# Designing a minibinder for an Arc-like DNA binding domain

The target is an Arc-like DNA binding domain-containing protein from Gammaproteobacteria.

Target sequence: MSQKAWSKRMAVTVRLNDSEQERLRRKAIELNKVLINRGLEPIKDSELVHRILDQAIESAEISSSGEVIIVLK

Starting binder sequence: NEFDAEFLMRKKVYFKDYLFYIDVFKNLAGKYYVYVNIVKKVPGTNDYLLLLDQFDDEKWSATGDSEEEALRKGYEIVERLIRKLEAQ

In silico complex, binder last:
Amino acid sequence: MSQKAWSKRMAVTVRLNDSEQERLRRKAIELNKVLINRGLEPIKDSELVHRILDQAIESAEISSSGEVIIVLK
Amino acid sequence: NEFDAEFLMRKKVYFKDYLFYIDVFKNLAGKYYVYVNIVKKVPGTNDYLLLLDQFDDEKWSATGDSEEEALRKGYEIVERLIRKLEAQ
């Protein structure tokens, strides 16, 4: 049954397990230390995800075992 | 290392299913920075929802002349974001 729910934009999210969230937080802190020390604006965790995806989506492939892998060129 | 900004502390603020992280840094010049991040906890699990496009036009950081001032500004950012969530 259709509803009017999608006539109002829903927030876009990605679901992370505990390990993924913690690793993302640690990496963001590491990068933000560099940015802040250079006088640049720090980035949000969401922006880091966008930048990672920008770099990686086109490099995703299916391995012989059927797993998603990122193939560096 | 001694040539990067120093991470000083993390504070957490809970509001409904949301968890805000307030992170305070000190750069080499002795200026303090605060940075806020938000996730939404998935009830009954250890998973989180990272918000990809909510509040993109909001200022998530600030600076201060002391650790206390930067931390206070971090809490002010969280309060502002909570008010925006309540207005929805």

All structures and outcomes here are computed predictions of the interface, and none has been checked by experiment.

## The paired strand and the helix-facing loops

Problem: What happens on mutating binder tyrosine 33 to valine and leucine 50 to tyrosine?

Solution: The pair is predicted to be harmful, so the starting design remains the reference, the best design so far. Tyr33 rests against target Ile36. Leu50 pairs its backbone with target Val14 and sits among target Val14, Leu16, Asp45, Ser46 and Val49. The variant cannot be placed reliably on the target. Valine may be too short or tyrosine too bulky, but their effects cannot be separated.

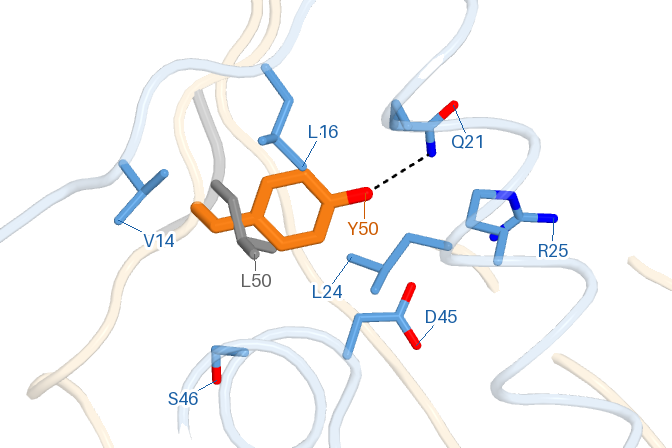
Binder leucine 50 to tyrosine, with the old side chain gray, the new one orange, and target residues including Val14, Leu16 and Asp45 blue. Each close-up shows one of several predicted models, with close polar atoms joined by dashes; the discussion ignores those that don't recur across predictions.

Problem: How does binder leucine 51 to proline fare?

Solution: Predicted binding is stronger, and this variant becomes the reference. Both side chains only graze target Val12, Thr13 and Ser46, and binder Leu50 loses its packing against target Ser46 and Val49. The contacts do not explain the gain, though proline may hold the backbone in a shape suited to strand pairing.

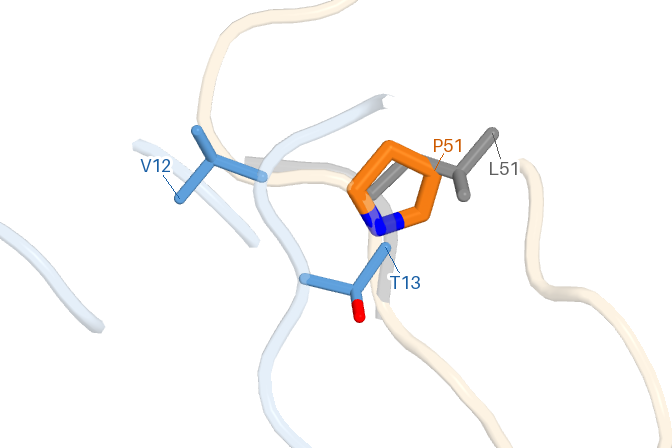
Binder leucine 51 to proline, beside target Val12 and Thr13.

Problem: What follows from binder alanine 5 to phenylalanine, leucine 28 to phenylalanine and aspartate 47 to tyrosine?

Solution: The combination is predicted to be very damaging and is dropped. In the reference, Ala5 lies against target Lys33, Ile36 and Asn37, Leu28 meets target Asn37, and Asp47 forms a salt bridge with target Arg15. No trustworthy complex emerges for the variant. Removing that charge or crowding the target helix with rings could be responsible.

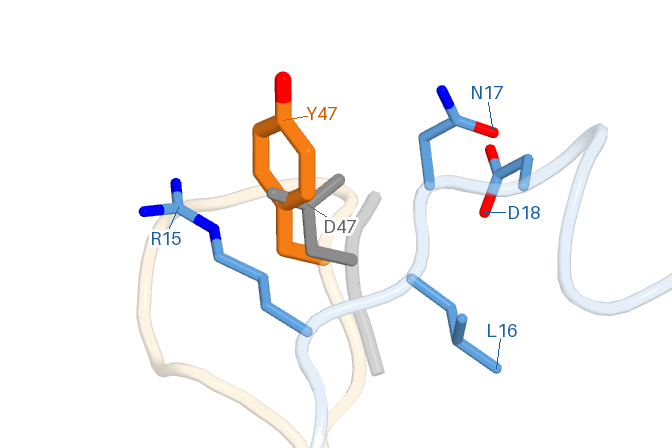
Binder aspartate 47 to tyrosine, near target Arg15, Leu16, Asn17 and Asp18.

Problem: What does binder alanine 5 to aspartate do alone?

Solution: It is predicted to be tolerated, leaving the reference unchanged. Ala5 has a backbone hydrogen bond to target Lys33 as well as its packing, whereas Asp5 keeps no consistent contact. Its neighbors may compensate: binder Asp4 gains a salt bridge with target Lys33, and binder Glu6 a hydrogen bond to target Asn37.

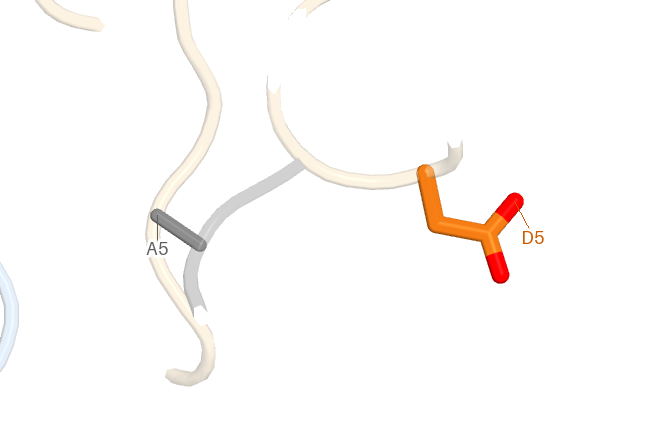
Binder alanine 5 to aspartate, with the old binder overlaid on the new pose and no target residue near enough to draw.

Problem: What is the effect of binder leucine 49 to isoleucine?

Solution: This mutation is expected to hurt, so Leu49 stays. Either residue lies across target Thr13 and Arg15. Elsewhere, binder Asp53 loses a salt bridge with target Arg9 and binder Asp4 leaves target Lys33, while binder Ser61 gains contact with target Pro42. Branching nearer the backbone may shift the fit, but the local contacts show no cause.

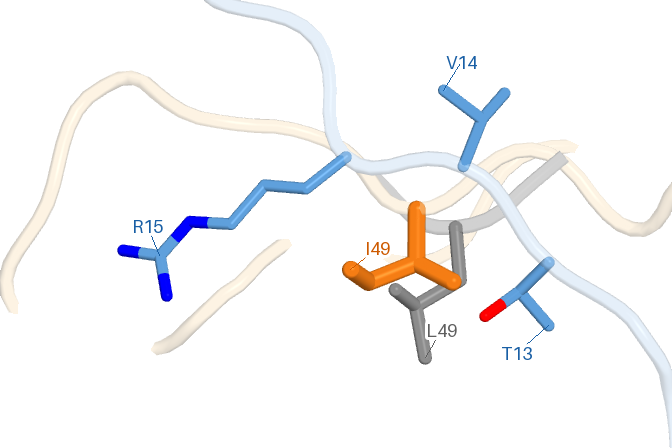
Binder leucine 49 to isoleucine, beside target Thr13, Val14 and Arg15.

Problem: How does the design respond to binder leucine 50 to asparagine?

Solution: Predicted binding is much weaker, and the reference stands. Leu50 contacts target Val14, Leu16 and Asp45, while the Asn50 variant finds no dependable placement. Asparagine is similar in size but polar, so this single mutation suggests that the patch needs a hydrophobic partner.

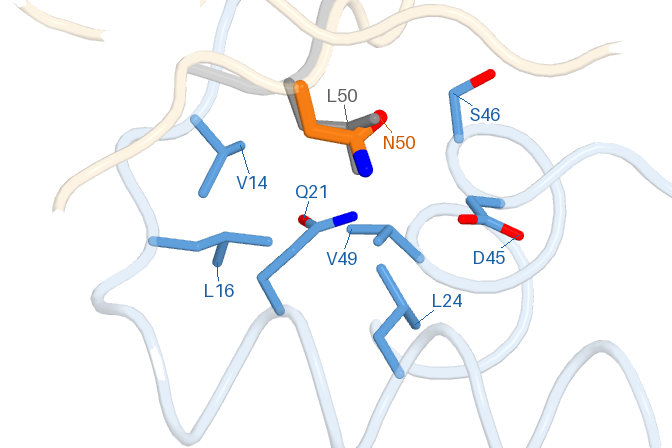
Binder leucine 50 to asparagine, amid target residues including Val14, Leu16 and Asp45.

Problem: What comes of binder aspartate 4 to histidine, aspartate 47 to asparagine and leucine 50 to isoleucine?

Solution: Together they are predicted to diminish binding sharply, and none is kept. The reference has Asp4 against target Lys33, Asp47 paired with target Arg15, and Leu50 on target Val14 and Leu16. The variant's contacts are too uncertain to read. Neutral asparagine cannot keep the salt bridge, and isoleucine may fit the patch poorly, but neither is tested alone.

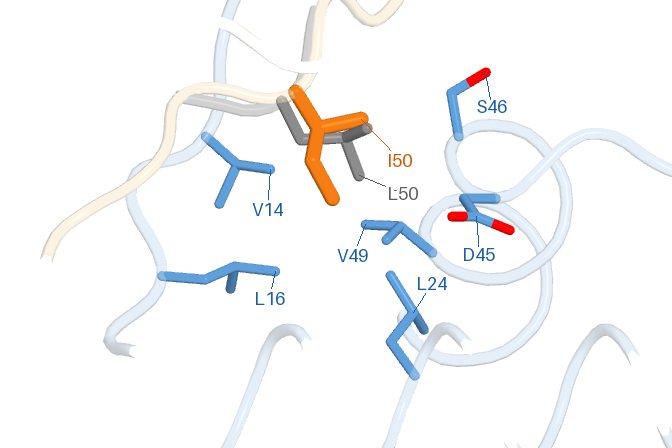
Binder leucine 50 to isoleucine, with target residues including Val14, Leu16 and Val49.

Problem: What about binder alanine 5 to glutamate, asparagine 37 to tyrosine and leucine 50 to alanine?

Solution: This variant is expected to hurt badly and is discarded. In the reference, Ala5 meets the target helix around Lys33, binder Asn37 hydrogen bonds to the backbone of target Asp45, and Leu50 covers target Val14 and Leu16. No convincing complex is modelled afterward. Alanine at position 50 plausibly leaves a gap, although the other mutations may contribute.

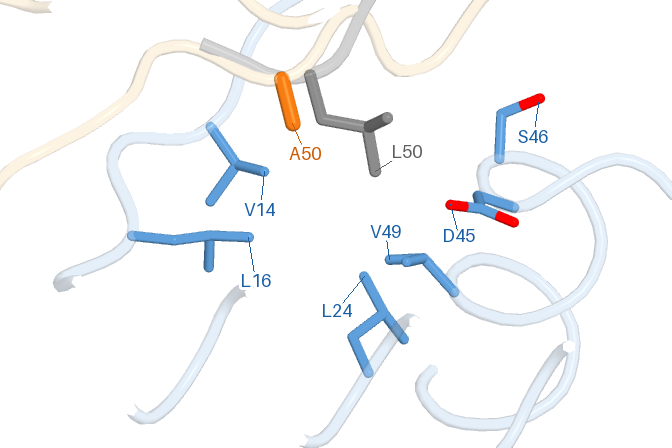
Binder leucine 50 to alanine, facing target residues including Val14, Leu16 and Leu24.

## The surrounding loops and neighboring strands

Problem: What results from binder asparagine 37 to glutamine, asparagine 46 to histidine and lysine 59 to asparagine?

Solution: Predicted binding is weaker, so the reference holds. Binder Asn37 bonds to the backbone of target Asp45, Asn46 pairs its backbone with target Asp18, and Lys59 just brushes target Glu41. The variant's position on the target is unresolved. Glutamine's extra length might misplace the hydrogen-bonding amide, but this is not isolated.

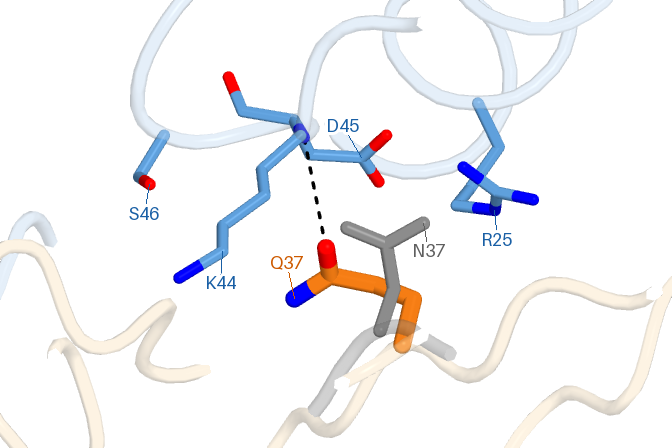
Binder asparagine 37 to glutamine, near target Arg25, Lys44, Asp45 and Ser46.

Problem: What does binder aspartate 4 to asparagine change?

Solution: It is predicted to be harmless but brings no gain, and Asp4 stays. Asp4 touches target Lys33, and Asn4 touches both that residue and target Val34. A negative charge seems unnecessary here.

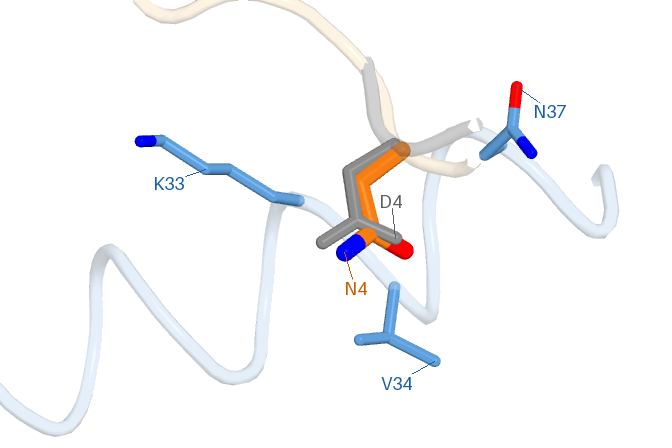
Binder aspartate 4 to asparagine, beside target Lys33, Val34 and Asn37.

Problem: How does binder glutamine 54 to leucine compare with the reference?

Solution: The mutation is predicted to be helpful and is carried forward. Gln54 makes only glancing contact with target Ala11, as Leu54 does with target Ala11 and Lys44. Binder Leu52 loses packing on target Thr13, and binder Asp53 loses its salt bridge with target Arg9. These contacts leave the improvement unexplained.

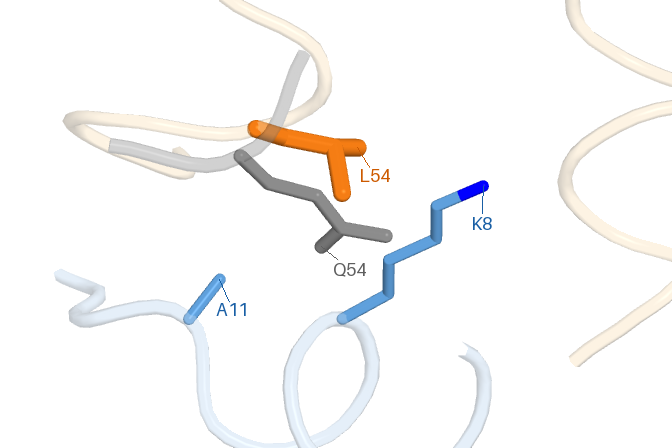
Binder glutamine 54 to leucine, near target Lys8 and Ala11.

Problem: What happens with binder phenylalanine 3 to tyrosine?

Solution: Predicted binding is about the same, and Phe3 is retained. Both residues hydrogen bond to target Asn37 through their backbone, which probably explains why an added hydroxyl matters little.

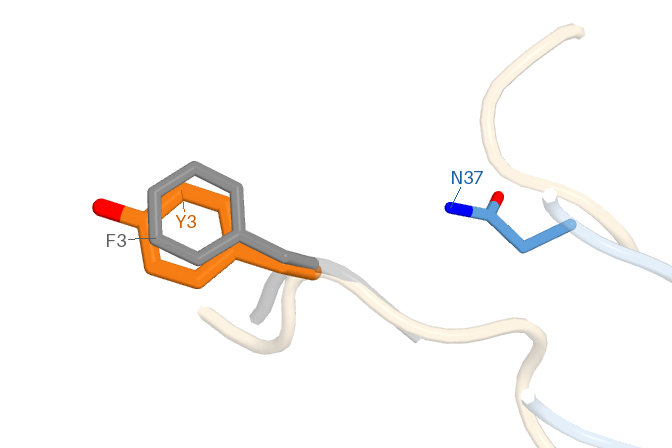
Binder phenylalanine 3 to tyrosine, next to target Asn37.

Problem: How do binder phenylalanine 7 to methionine, proline 51 to alanine and phenylalanine 55 to tyrosine fare together?

Solution: They are predicted to be very harmful and are set aside. In the reference, Phe7 leans on target Ile29, Pro51 skims target Val12, Thr13 and Ser46, and Phe55 has no lasting target contact. The variant yields no reliable arrangement. Losing aromatic packing or proline's rigidity could matter, but no single cause is established.

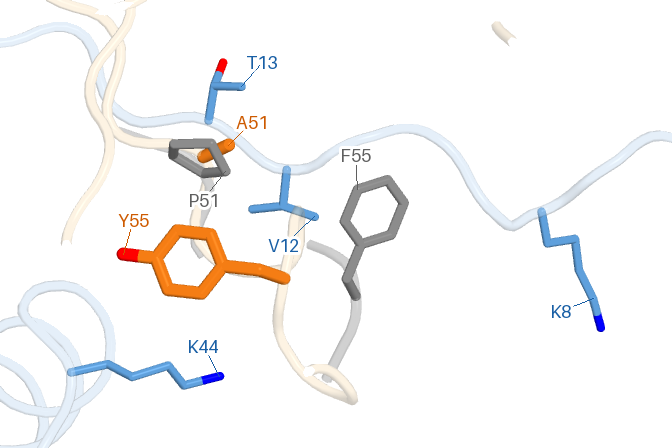
Binder proline 51 to alanine and phenylalanine 55 to tyrosine, with target Lys8, Val12, Thr13 and Lys44.

## The sheet face and the interface rim

Problem: What follows from binder leucine 28 to glutamine and tyrosine 35 to isoleucine?

Solution: The pair is predicted to boost binding greatly, and both enter the reference. Gln28 still touches target Asn37 but lacks the backbone hydrogen bond that Leu28 makes there. Tyr35 hydrogen bonds to target Asn32 and contacts target Pro42, whereas Ile35 lies along target Pro42, Ile43 and Lys44. Binder Asn37 also gains contact with target Lys44, while binder Ala5 loses its backbone bond to target Lys33. A compact hydrophobic residue may seat this target loop better, though neither mutation can be credited alone.

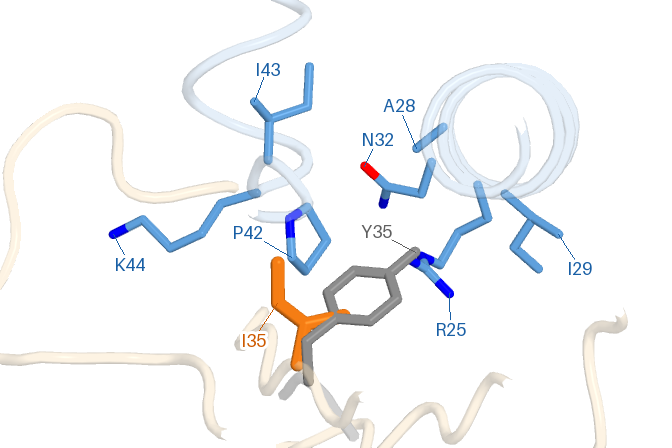
Binder tyrosine 35 to isoleucine, among target residues including Asn32, Pro42, Ile43 and Lys44.

Problem: What is the effect of binder phenylalanine 3 to leucine?

Solution: Leucine is predicted to be tolerated, and the reference is unchanged. Phe3 now only brushes target Asn37, while Leu3 makes a backbone hydrogen bond to it. As with tyrosine, the side chain's identity appears to count for little.

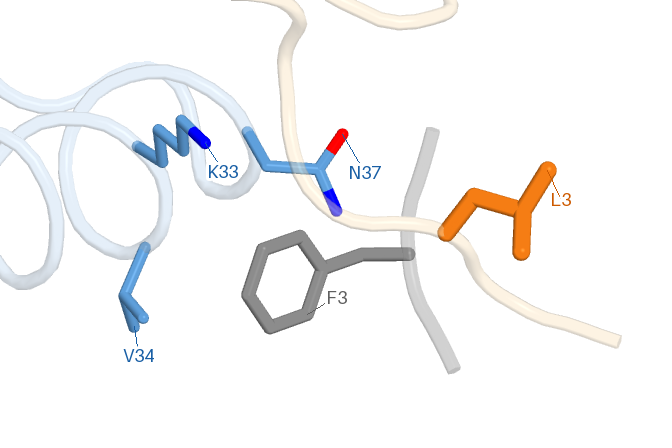
Binder phenylalanine 3 to leucine, near target Lys33, Val34 and Asn37.

Problem: How does the design respond to binder aspartate 53 to lysine?

Solution: The charge reversal is predicted to be harmless, though it is not adopted. Asp53 touches target Val12 and hydrogen bonds to its backbone, while Lys53 scarcely reaches target Arg9 and Val12. New hydrogen bonds from binder Ala5 to target Lys33 and from binder Asn37 to target Asp45 may offset the loss.

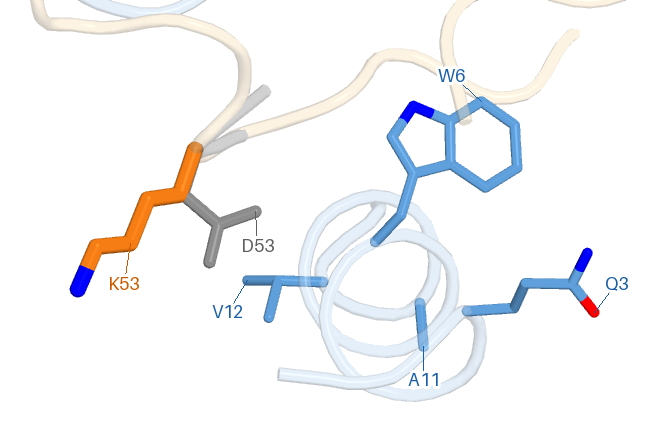
Binder aspartate 53 to lysine, with target Gln3, Trp6, Ala11 and Val12.

Problem: What comes of binder arginine 10 to methionine, aspartate 53 to asparagine and serine 61 to threonine?

Solution: This variant is predicted to be advantageous and becomes the reference. Arg10 sits against the likewise positive target Arg25, so neutral Met10, which hardly touches it, may relieve repulsion. Asn53 preserves aspartate's hydrogen bond to the backbone of target Val12. Thr61 trades serine's contact with target Pro42 for a hydrogen bond to target Glu41. Other contacts shift too: for example, binder Tyr18 reaches target Trp6, while binder Asn27 leaves target Ile36. Each mutation's share of the gain is unknown.

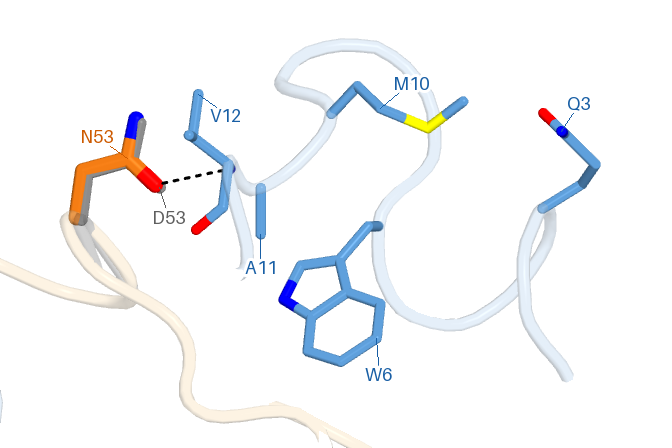
Binder aspartate 53 to asparagine, near target residues including Trp6, Ala11 and Val12.

Problem: What does binder lysine 40 to phenylalanine do?

Solution: It is expected neither to help nor to hurt, so Lys40 stays. Lys40 rests on target Trp6, but Phe40 finds no stable partner. Binder Leu50 gains contact with target Val49, while the binder's N-terminal loop loses contacts with target Lys33 and Asn37. These shifts may cancel.

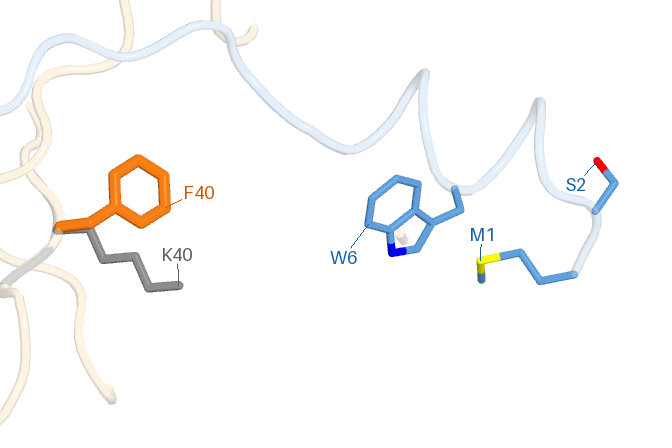
Binder lysine 40 to phenylalanine, with target Met1, Ser2 and Trp6.

Problem: How does binder glutamine 28 to tyrosine fare?

Solution: Predicted binding is essentially unchanged, and Gln28 is kept. Gln28 hydrogen bonds to target Asn37 in this reference, whereas Tyr28 simply lies against it. The backbone of binder Ala5 switches its bond from target Lys33 to target Asn37. This edge seems to accept either arrangement.

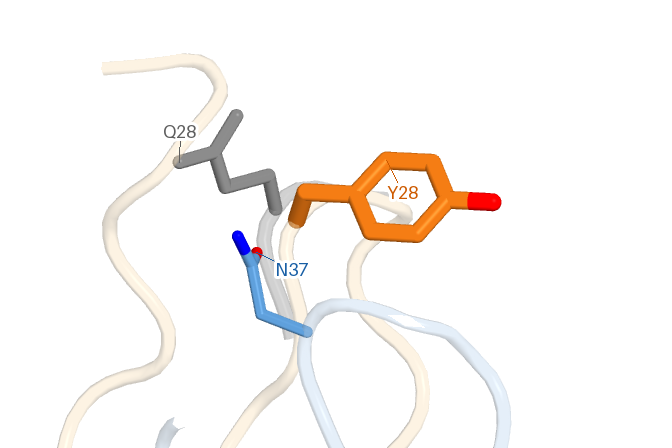
Binder glutamine 28 to tyrosine, beside target Asn37.

## The whole interface

The best design overall carries leucine 51 to proline, glutamine 54 to leucine, leucine 28 to glutamine, tyrosine 35 to isoleucine, arginine 10 to methionine, aspartate 53 to asparagine and serine 61 to threonine. Its predicted binding is far stronger than that of the starting design, and its interface is modelled with confidence.

Final binder sequence: NEFDAEFLMMKKVYFKDYLFYIDVFKNQAGKYYVIVNIVKKVPGTNDYLLPLNLFDDEKWTATGDSEEEALRKGYEIVERLIRKLEAQ

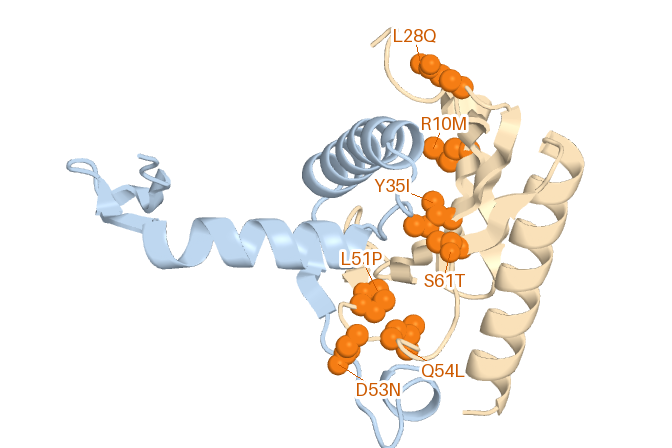
The final complex, with the target pale blue, the binder pale orange, and side chains that differ from the start as orange spheres.

The predictions favor a binder that pairs with the target's strand, using the backbones of binder Asn46, Tyr48, Leu50 and Leu52 to bond with target Asp18, Leu16, Val14 and Val12. Along this stretch they prefer leucine at binder positions 49 and 50 and proline at 51. Binder Asp47 supplies a negative partner for target Arg15, although its value is never tested alone.

Against the target's helix, the favored design places aromatic Phe7, Phe25 and Tyr33 over target Ile29 and Ile36. Along target Glu41 to Asp45, it combines compact, hydrophobic Ile35 with hydrogen bonds from binder Asn37 and Thr61. It also has neutral Met10 near target Arg25 and hydrophobic Leu54 on target Trp6. Support for Met10, Ile35 and Thr61 comes only from combined mutations. Binder positions 3, 4, 5, 28, 40 and 53 tolerate the single mutations tried.

The predictions argue most directly against polar asparagine at binder position 50 and isoleucine at 49. Less certainly, they discourage resizing or reshaping Leu50, neutralizing Asp47, enlarging binder Asn37 and placing a positive charge beside target Arg25.